Designing a minibinder for a bacterial HxlR family transcriptional regulator

The starting design is a three-helix minibinder of 86 residues, modelled against a bacterial HxlR family transcriptional regulator.

Target: MTTHRSACPLNLAVEVLGDRWSLLVLRDVMFAGRRHYRELLLASDEHISTKLLADRLRSLTAAGLLTRVADPTHRQKGIYSLTERSIGLLPTLVQLGVWSHRELSASDELSRYAETLARGGPELQASFMDDLRETHLGADARRRPSEDSPSVAQALAAYDAETTDGSPD

Starting design: MSFEEEYKEAKKDYEELKERYEEEKEKALELAEKGDKMGFFQLYFYLSEVRSDLKRFKKEGKKNKKAIQSLKNIKELLKEELKKLE

The two are predicted to dock like this:
């Protein structure tokens, strides 16, 4: 365990997540299923540099928020996976997205995932965390059967139907 | 390549991606019906990003190289995004 500047819980979080990129990398792995370096680089509308992305992936891995294993189809490429520690951040990322949507005028379109998960409350968020466990950690990591859990897909479709979704102009 | 030439190429990407967006929305609904909740969510998330980048390009593409680059990059990801659904 590394020495921290203080024992304050917000300080501990800042020391892990308080740069400009770590939360965005977790966003892309968690919500977009981007698990390879090239996907993360190309998907960055914030235009992260190659060096910064490599550094952030190493730091998140060292912090236990990601794991990396060789891609069986391309041994020179790594596959990044979430961990229980990073899956536990889902409610926090949802609330940051909602806060940004309401206080910082974030895009309505890009905020739909956060608003849907927030509206569905702890039960929907727990369901999504179990879906993430199955995807990233394996089927035996689920804590509740999928058939007994609310559907994130149905909730998102319902949210979308209640809001106007126009074609790109 | 000059900025003007980059914009003209990106406009072709814009039109192609706009058409693909409509096609891929139908695929997202099929994933939900098949019970692939994560595949649906991931494709829907990607499509939201596509729509955002299309709007940014339409608004700023003639004067913002980052809007051009974002559109090019998100289009380049399409094949990889579809591969996740296999």
């Amino acid at each position: 365990m590394t020495t921290h500047r203080s024992a304050c819980p917000l300080n501990l979080a800042v020391e892990v997540l308080g740069d400009r990129w770590s939360l965005l990398v977790l966003r892309d792995v968690m919500f977009a299923g981007r698990r390879h370096y090239r996907e993360l680089l190309l998907a960055s509308d914030e235009h992260i540099s190659t060096k910064l992305l490599a550094d952030r992936l190493r730091s998140l891995t060292a912090a236990g928020l990601l794991t990396r294993v060789a891609d069986p189809t391309h041994r020179q490429k790594g596959i990044y996976s979430l961990t229980e520690r990073s899956i536990g951040l889902l409610p926090t990322l949802v609330q940051l997205g909602v806060w940004s949507h309401r206080e910082l005028s974030a895009s309505d379109e890009l905020s739909r995932y956060a608003e849907t998960l927030a509206r569905g409350g702890p039960e929907l968020q727990a369901s999504f965390m179990d879906d993430l466990r199955e995807t990233h950690l394996g089927a035996d990591a689920r804590r509740r059967p999928s058939e007994d859990s609310p559907s994130v897909a149905q909730a998102l479709a319902a949210y979308d139907a209640e809001t106007t979704d126009g074609s790109p102009d | 390549m000059s900025f003007e030439e980059e914009y003209k190429e990106a406009k072709k990407d814009y039109e192609e991606l706009k058409e693909r967006y409509e096609e891929e929305k139908e695929k997202a609904l099929e994933l939900a019906e098949k019970g692939d909740k994560m595949g649906f969510f991931q494709l829907y998330f990607y499509l939201s990003e596509v729509r955002s980048d299309l709007k940014r390009f339409k608004k700023e593409g003639k004067k913002n190289k980052k809007a051009i680059q974002s559109l090019k990059n998100i289009k380049e990801l399409l094949k990889e995004e579809l591969k996740k659904l296999e």

The binder's second helix lays M38, F40, F41, Y44 and F45 on a largely nonpolar target surface that includes F31, Y113, F128 and L156. Its third helix runs along target R38, E39, L42 and D45. All structures and binding effects here are model predictions, so experiments might show something different.

Problem: What does K8E+S70A+L77E do? Binder K8 has no steady contact, S70 hydrogen-bonds to target D45, and L77 rests on target E39, L42 and A43.

Solution: The mutant underperforms in silico. A70 cannot make the hydrogen bond, and E77 brings negative charge near target D45. Either could be costly while the third helix lies here.

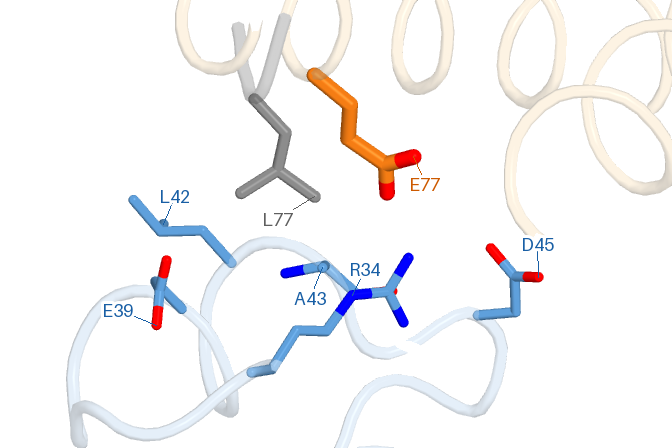
L77E near target E39, L42, A43 and D45, with the old side chain gray, the new one orange and target residues blue. Dashes in these pictures mark polar contacts in a single prediction; the discussion ignores those that don't recur across predictions.

Problem: How does L29K+D36N fare? Neither binder residue touches the target steadily.

Solution: By the model, this mutant is more likely to bind, and it becomes the parent sequence. Neither new residue makes a steady contact. Binder Y44 now leans on target R112, but the contacts do not explain the gain.

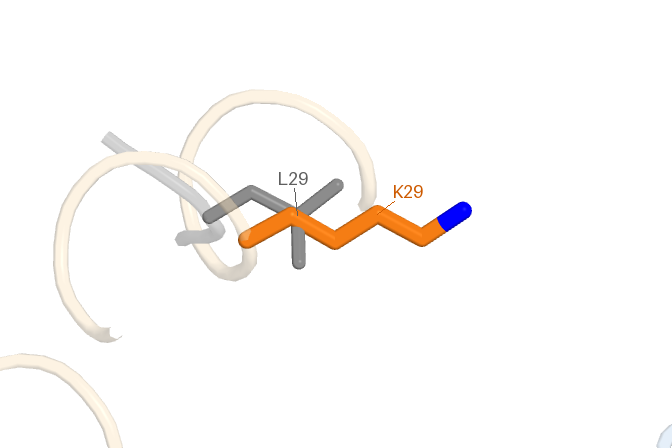
L29K, with no target residue close enough to draw.

Problem: What follows from M38L+S70V? Binder M38 touches target F128 and D131, while S70 hydrogen-bonds to target D45 and H47.

Solution: It falls far below the parent sequence in silico. L38 keeps those neighbors and adds target L132 and T135, but V70 only grazes D45. Losing the serine hydroxyl may be what hurts in this binding orientation.

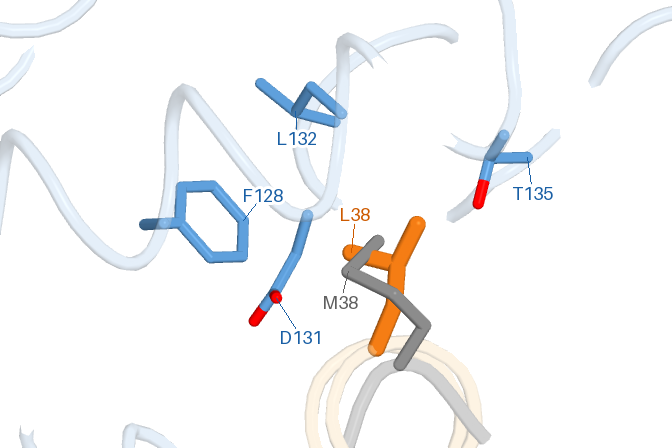
M38L beside target F128, D131, L132 and T135.

Problem: And F40L+S70Y? Binder F40 lies on target A153, L156 and A157, and S70 has those same hydrogen bonds.

Solution: This pair outperforms in silico and is carried forward. L40 touches only target A153, and Y70 has no steady partner. The binder shifts, bringing E19 and R20 of its first helix onto target L42 and A43. That new seating may make up for the serine's lost bonds, though neither mutation can be credited alone.

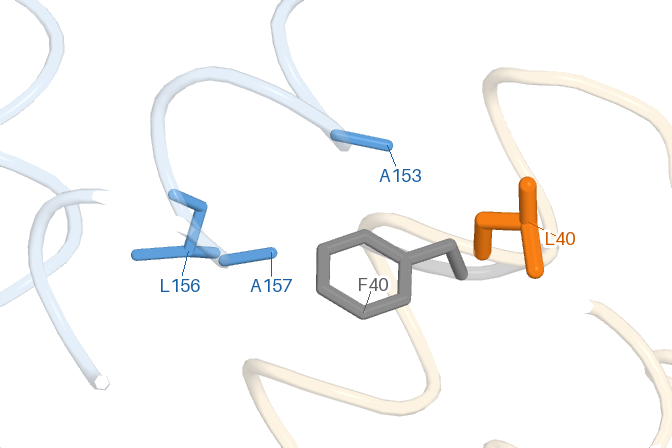
F40L beside target A153, L156 and A157.

Problem: What happens with E19L+Q42K? Binder E19 touches target L42, and binder Q42 sits against target A32 and G33.

Solution: The model finds it much less likely to bind. L19 still touches target L42, whereas K42 scarcely reaches A32 and G33. A charged lysine may suit this close approach poorly, but removing the glutamate could also contribute.

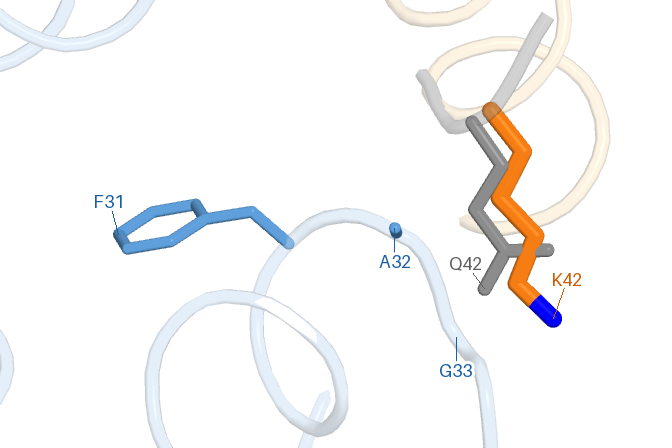
Q42K near target F31, A32 and G33.

Problem: How does M38L+F45Y compare? Binder M38 contacts target F128, D131 and L132, and F45 contacts target F31, A32 and Y113.

Solution: It roughly matches the parent sequence in silico and is not kept. Both replacements retain their neighbors, and L38 adds target T135. These conservative swaps seem to preserve the nonpolar packing, which makes S70V the likelier cause of the drop with M38L+S70V.

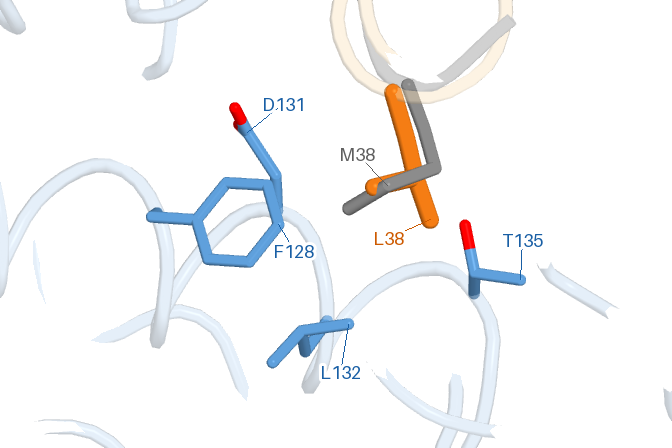
M38L among target F128, D131, L132 and T135.

Problem: What about F45Y+S48G? Binder F45 sits on target F31, A32 and Y113, and S48 hydrogen-bonds to the backbone of target E109.

Solution: The mutant is about as likely to bind, by the model, so the parent sequence stays. Y45 occupies the same site, while G48 only brushes target E109 and L110. The serine's hydrogen bond appears dispensable.

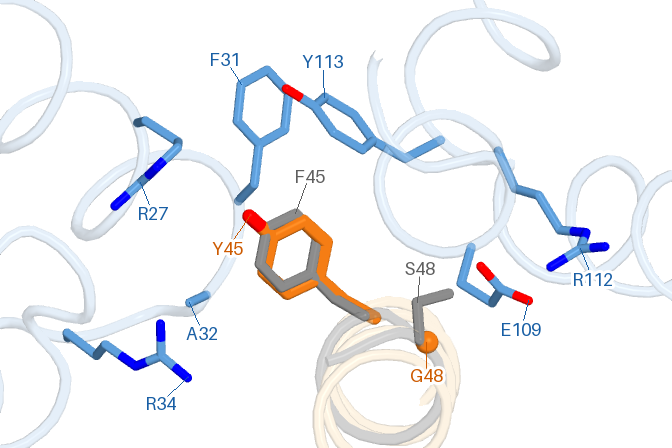
F45Y and S48G near target F31, A32, E109 and Y113.

Problem: What is the effect of R20N+K37N+F41L? Binder R20 forms a salt bridge with target D45, touches A43 and lies near R34. Binder K37 hydrogen-bonds to target S146, and F41 nestles among target F31, Y113, F128, V152 and L156.

Solution: It underperforms badly in silico, and the model cannot place the binder with confidence. Shortening all three side chains probably removes too much support at once, but their shares cannot be separated.

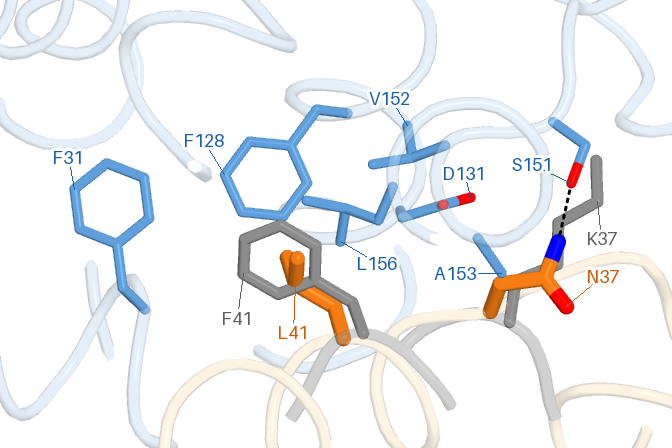
F41L and K37N near target F31, F128, D131, V152 and L156.

Problem: Where does R56K+Y70V+L77E lead? None of these binder residues has a steady contact in the parent sequence.

Solution: Little changes in silico, and the mutant is set aside. The replacements also stay clear of the target. Valine at 70 and glutamate at 77 appeared earlier in weaker mutants, but the shift seems to have taken both positions out of the interface.

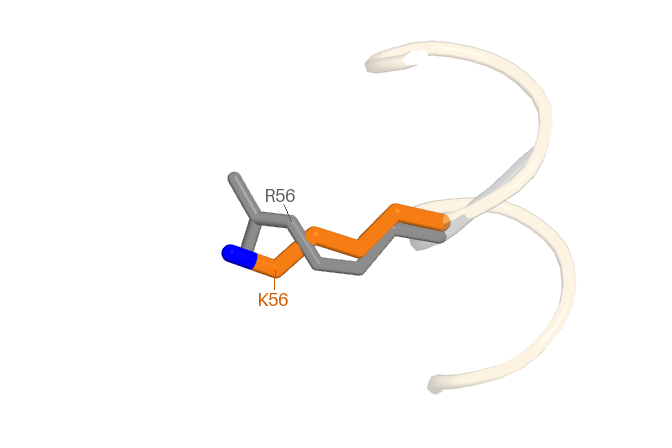
R56K, with no target residue near enough to show.

Problem: How does R20H+L40W do? Binder R20 pairs with target D45 and touches A43, while L40 touches target A153.

Solution: Binding becomes far less likely, by the model. H20 has no steady contact, W40 reaches target A153 and L156, and the binder moves, losing the salt bridge from its E23 to target R38. The missing arginine or the bulky tryptophan may unseat the first helix.

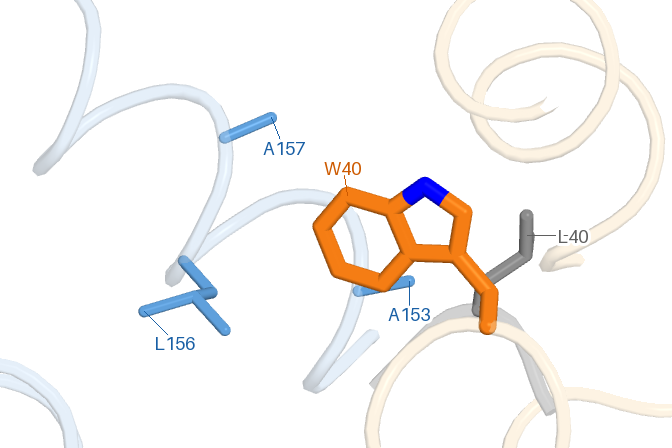
L40W beside target A153, L156 and A157.

Problem: What comes of K37F+F45Y+Y46K? Binder K37 hydrogen-bonds to target S146, F45 rests on target F31, A32 and Y113, and Y46 hydrogen-bonds to the backbone of target A32.

Solution: The parent sequence outperforms it by a wide margin in silico. The binder shifts, F37 meets target L124, F128 and V152, and Y45 hydrogen-bonds to target R27. K46 lies against target A32 and the positively charged R34. Since F45Y is tolerated in other mutants, the lost hydrogen bonds at 37 and 46 are likelier causes.

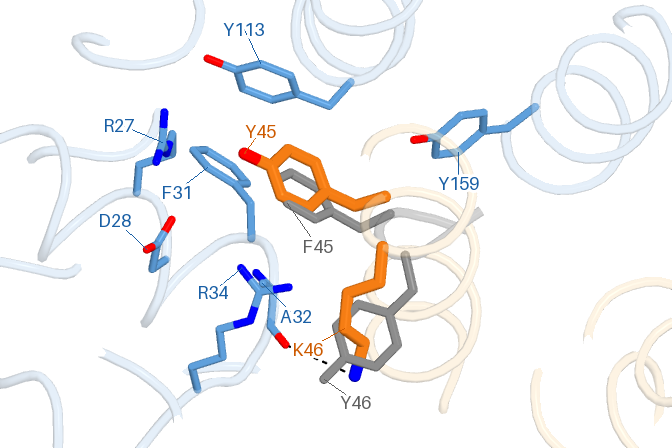
F45Y and Y46K near target R27, F31, A32, R34 and Y113.

Problem: How does M38L+Y70V+L77E behave? Binder M38 touches target F128, D131 and L132, while Y70 and L77 have no steady partners.

Solution: By the model, it is about equally likely to bind, and it is not adopted. L38 again adds target T135, and V70 and E77 remain out of contact. Position 38 seems to accept either flexible or branched nonpolar packing.

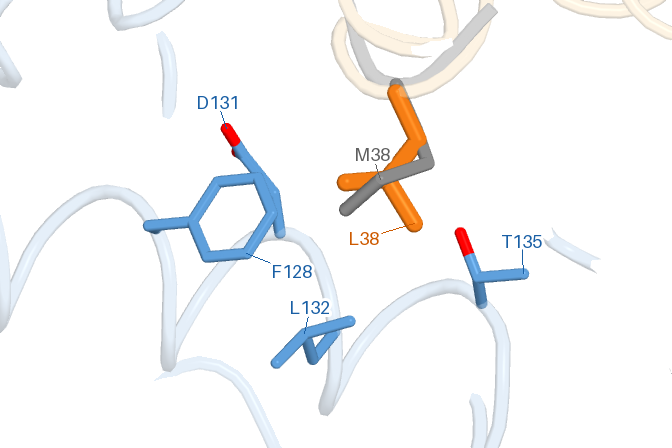
M38L against target F128, D131, L132 and T135.

Problem: What does E24M+Y46F+E49D bring? Binder E24 and E49 both form salt bridges with target R34, and Y46 hydrogen-bonds to the backbone of target A32.

Solution: It underperforms sharply in silico. D49 keeps its salt bridge, but M24 has no steady contact, F46 hardly touches target R34, and the binder shifts. Removing the carboxylate at 24 and the hydroxyl at 46 plausibly loosens the polar contacts that set its orientation.

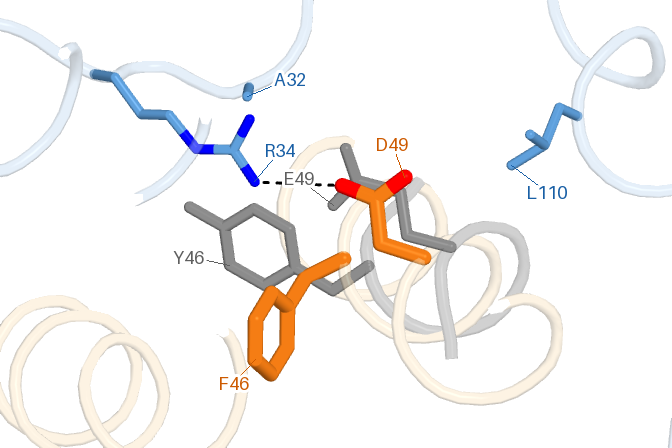
E49D and Y46F near target A32, R34 and L110.

Problem: What changes with F41L+Y44Q? Binder F41 sits among target F31, Y113, F128, V152 and L156, and Y44 covers target L156 and A157.

Solution: The model rates this mutant less likely to bind. L41 no longer reaches target F31 or L156. Q44 touches target A153 and L156, and its backbone hydrogen-bonds to Y113. Smaller side chains probably cover this nonpolar surface less well than the two rings.

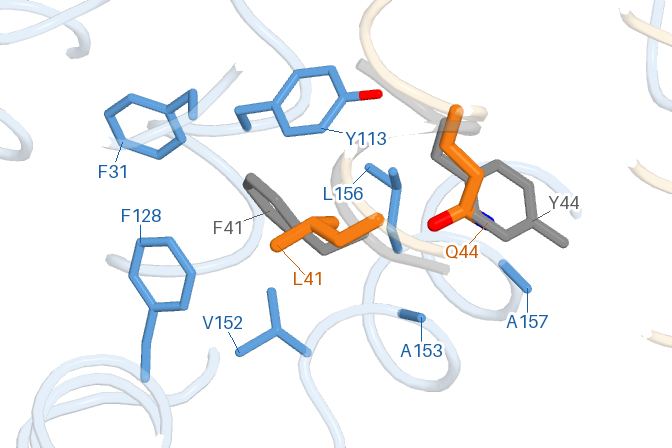
F41L and Y44Q near target F31, Y113, F128, V152 and L156.

Problem: How does D53L+Y70V+L77E perform? Binder D53 lies near the like-charged target D45, while Y70 and L77 make no steady contact.

Solution: It outperforms in silico and becomes the parent sequence. None of the new residues touches the target steadily. Because Y70V+L77E makes little difference in other mutants, D53L is the probable source, perhaps by relieving repulsion from target D45.

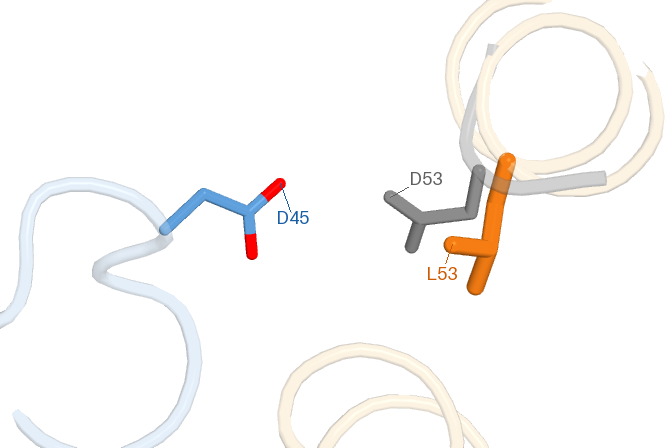
D53L near target D45.

This last mutant is the best overall, and by the model it is far more likely to bind than the starting design. It carries L29K+D36N+F40L+D53L+S70V+L77E.

Final design: MSFEEEYKEAKKDYEELKERYEEEKEKAKELAEKGNKMGLFQLYFYLSEVRSLLKRFKKEGKKNKKAIQVLKNIKEELKEELKKLE

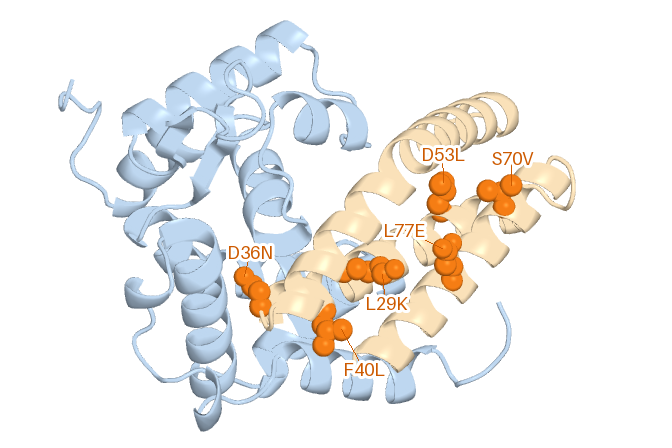
The final complex, with the target pale blue, the binder pale orange and side chains that differ from the start as orange spheres.

The predictions favor a second helix that presents aromatic rings at binder positions 41, 44 and 45 to target F31, Y113, F128 and L156. Position 45 takes phenylalanine or tyrosine, 38 takes methionine or leucine, and leucine suffices at 40.

Around that core, they favor keeping binder K37 for target S146, Q42 and Y46 for target A32, E24 and E49 for target R34, and R20 by target L42 and A43. These preferences come from combined mutations, so each is tentative. The predictions argue against shrinking the central rings, trading peripheral hydrogen bonds for nonpolar contacts, and leaving an acidic side chain at binder position 53 near target D45.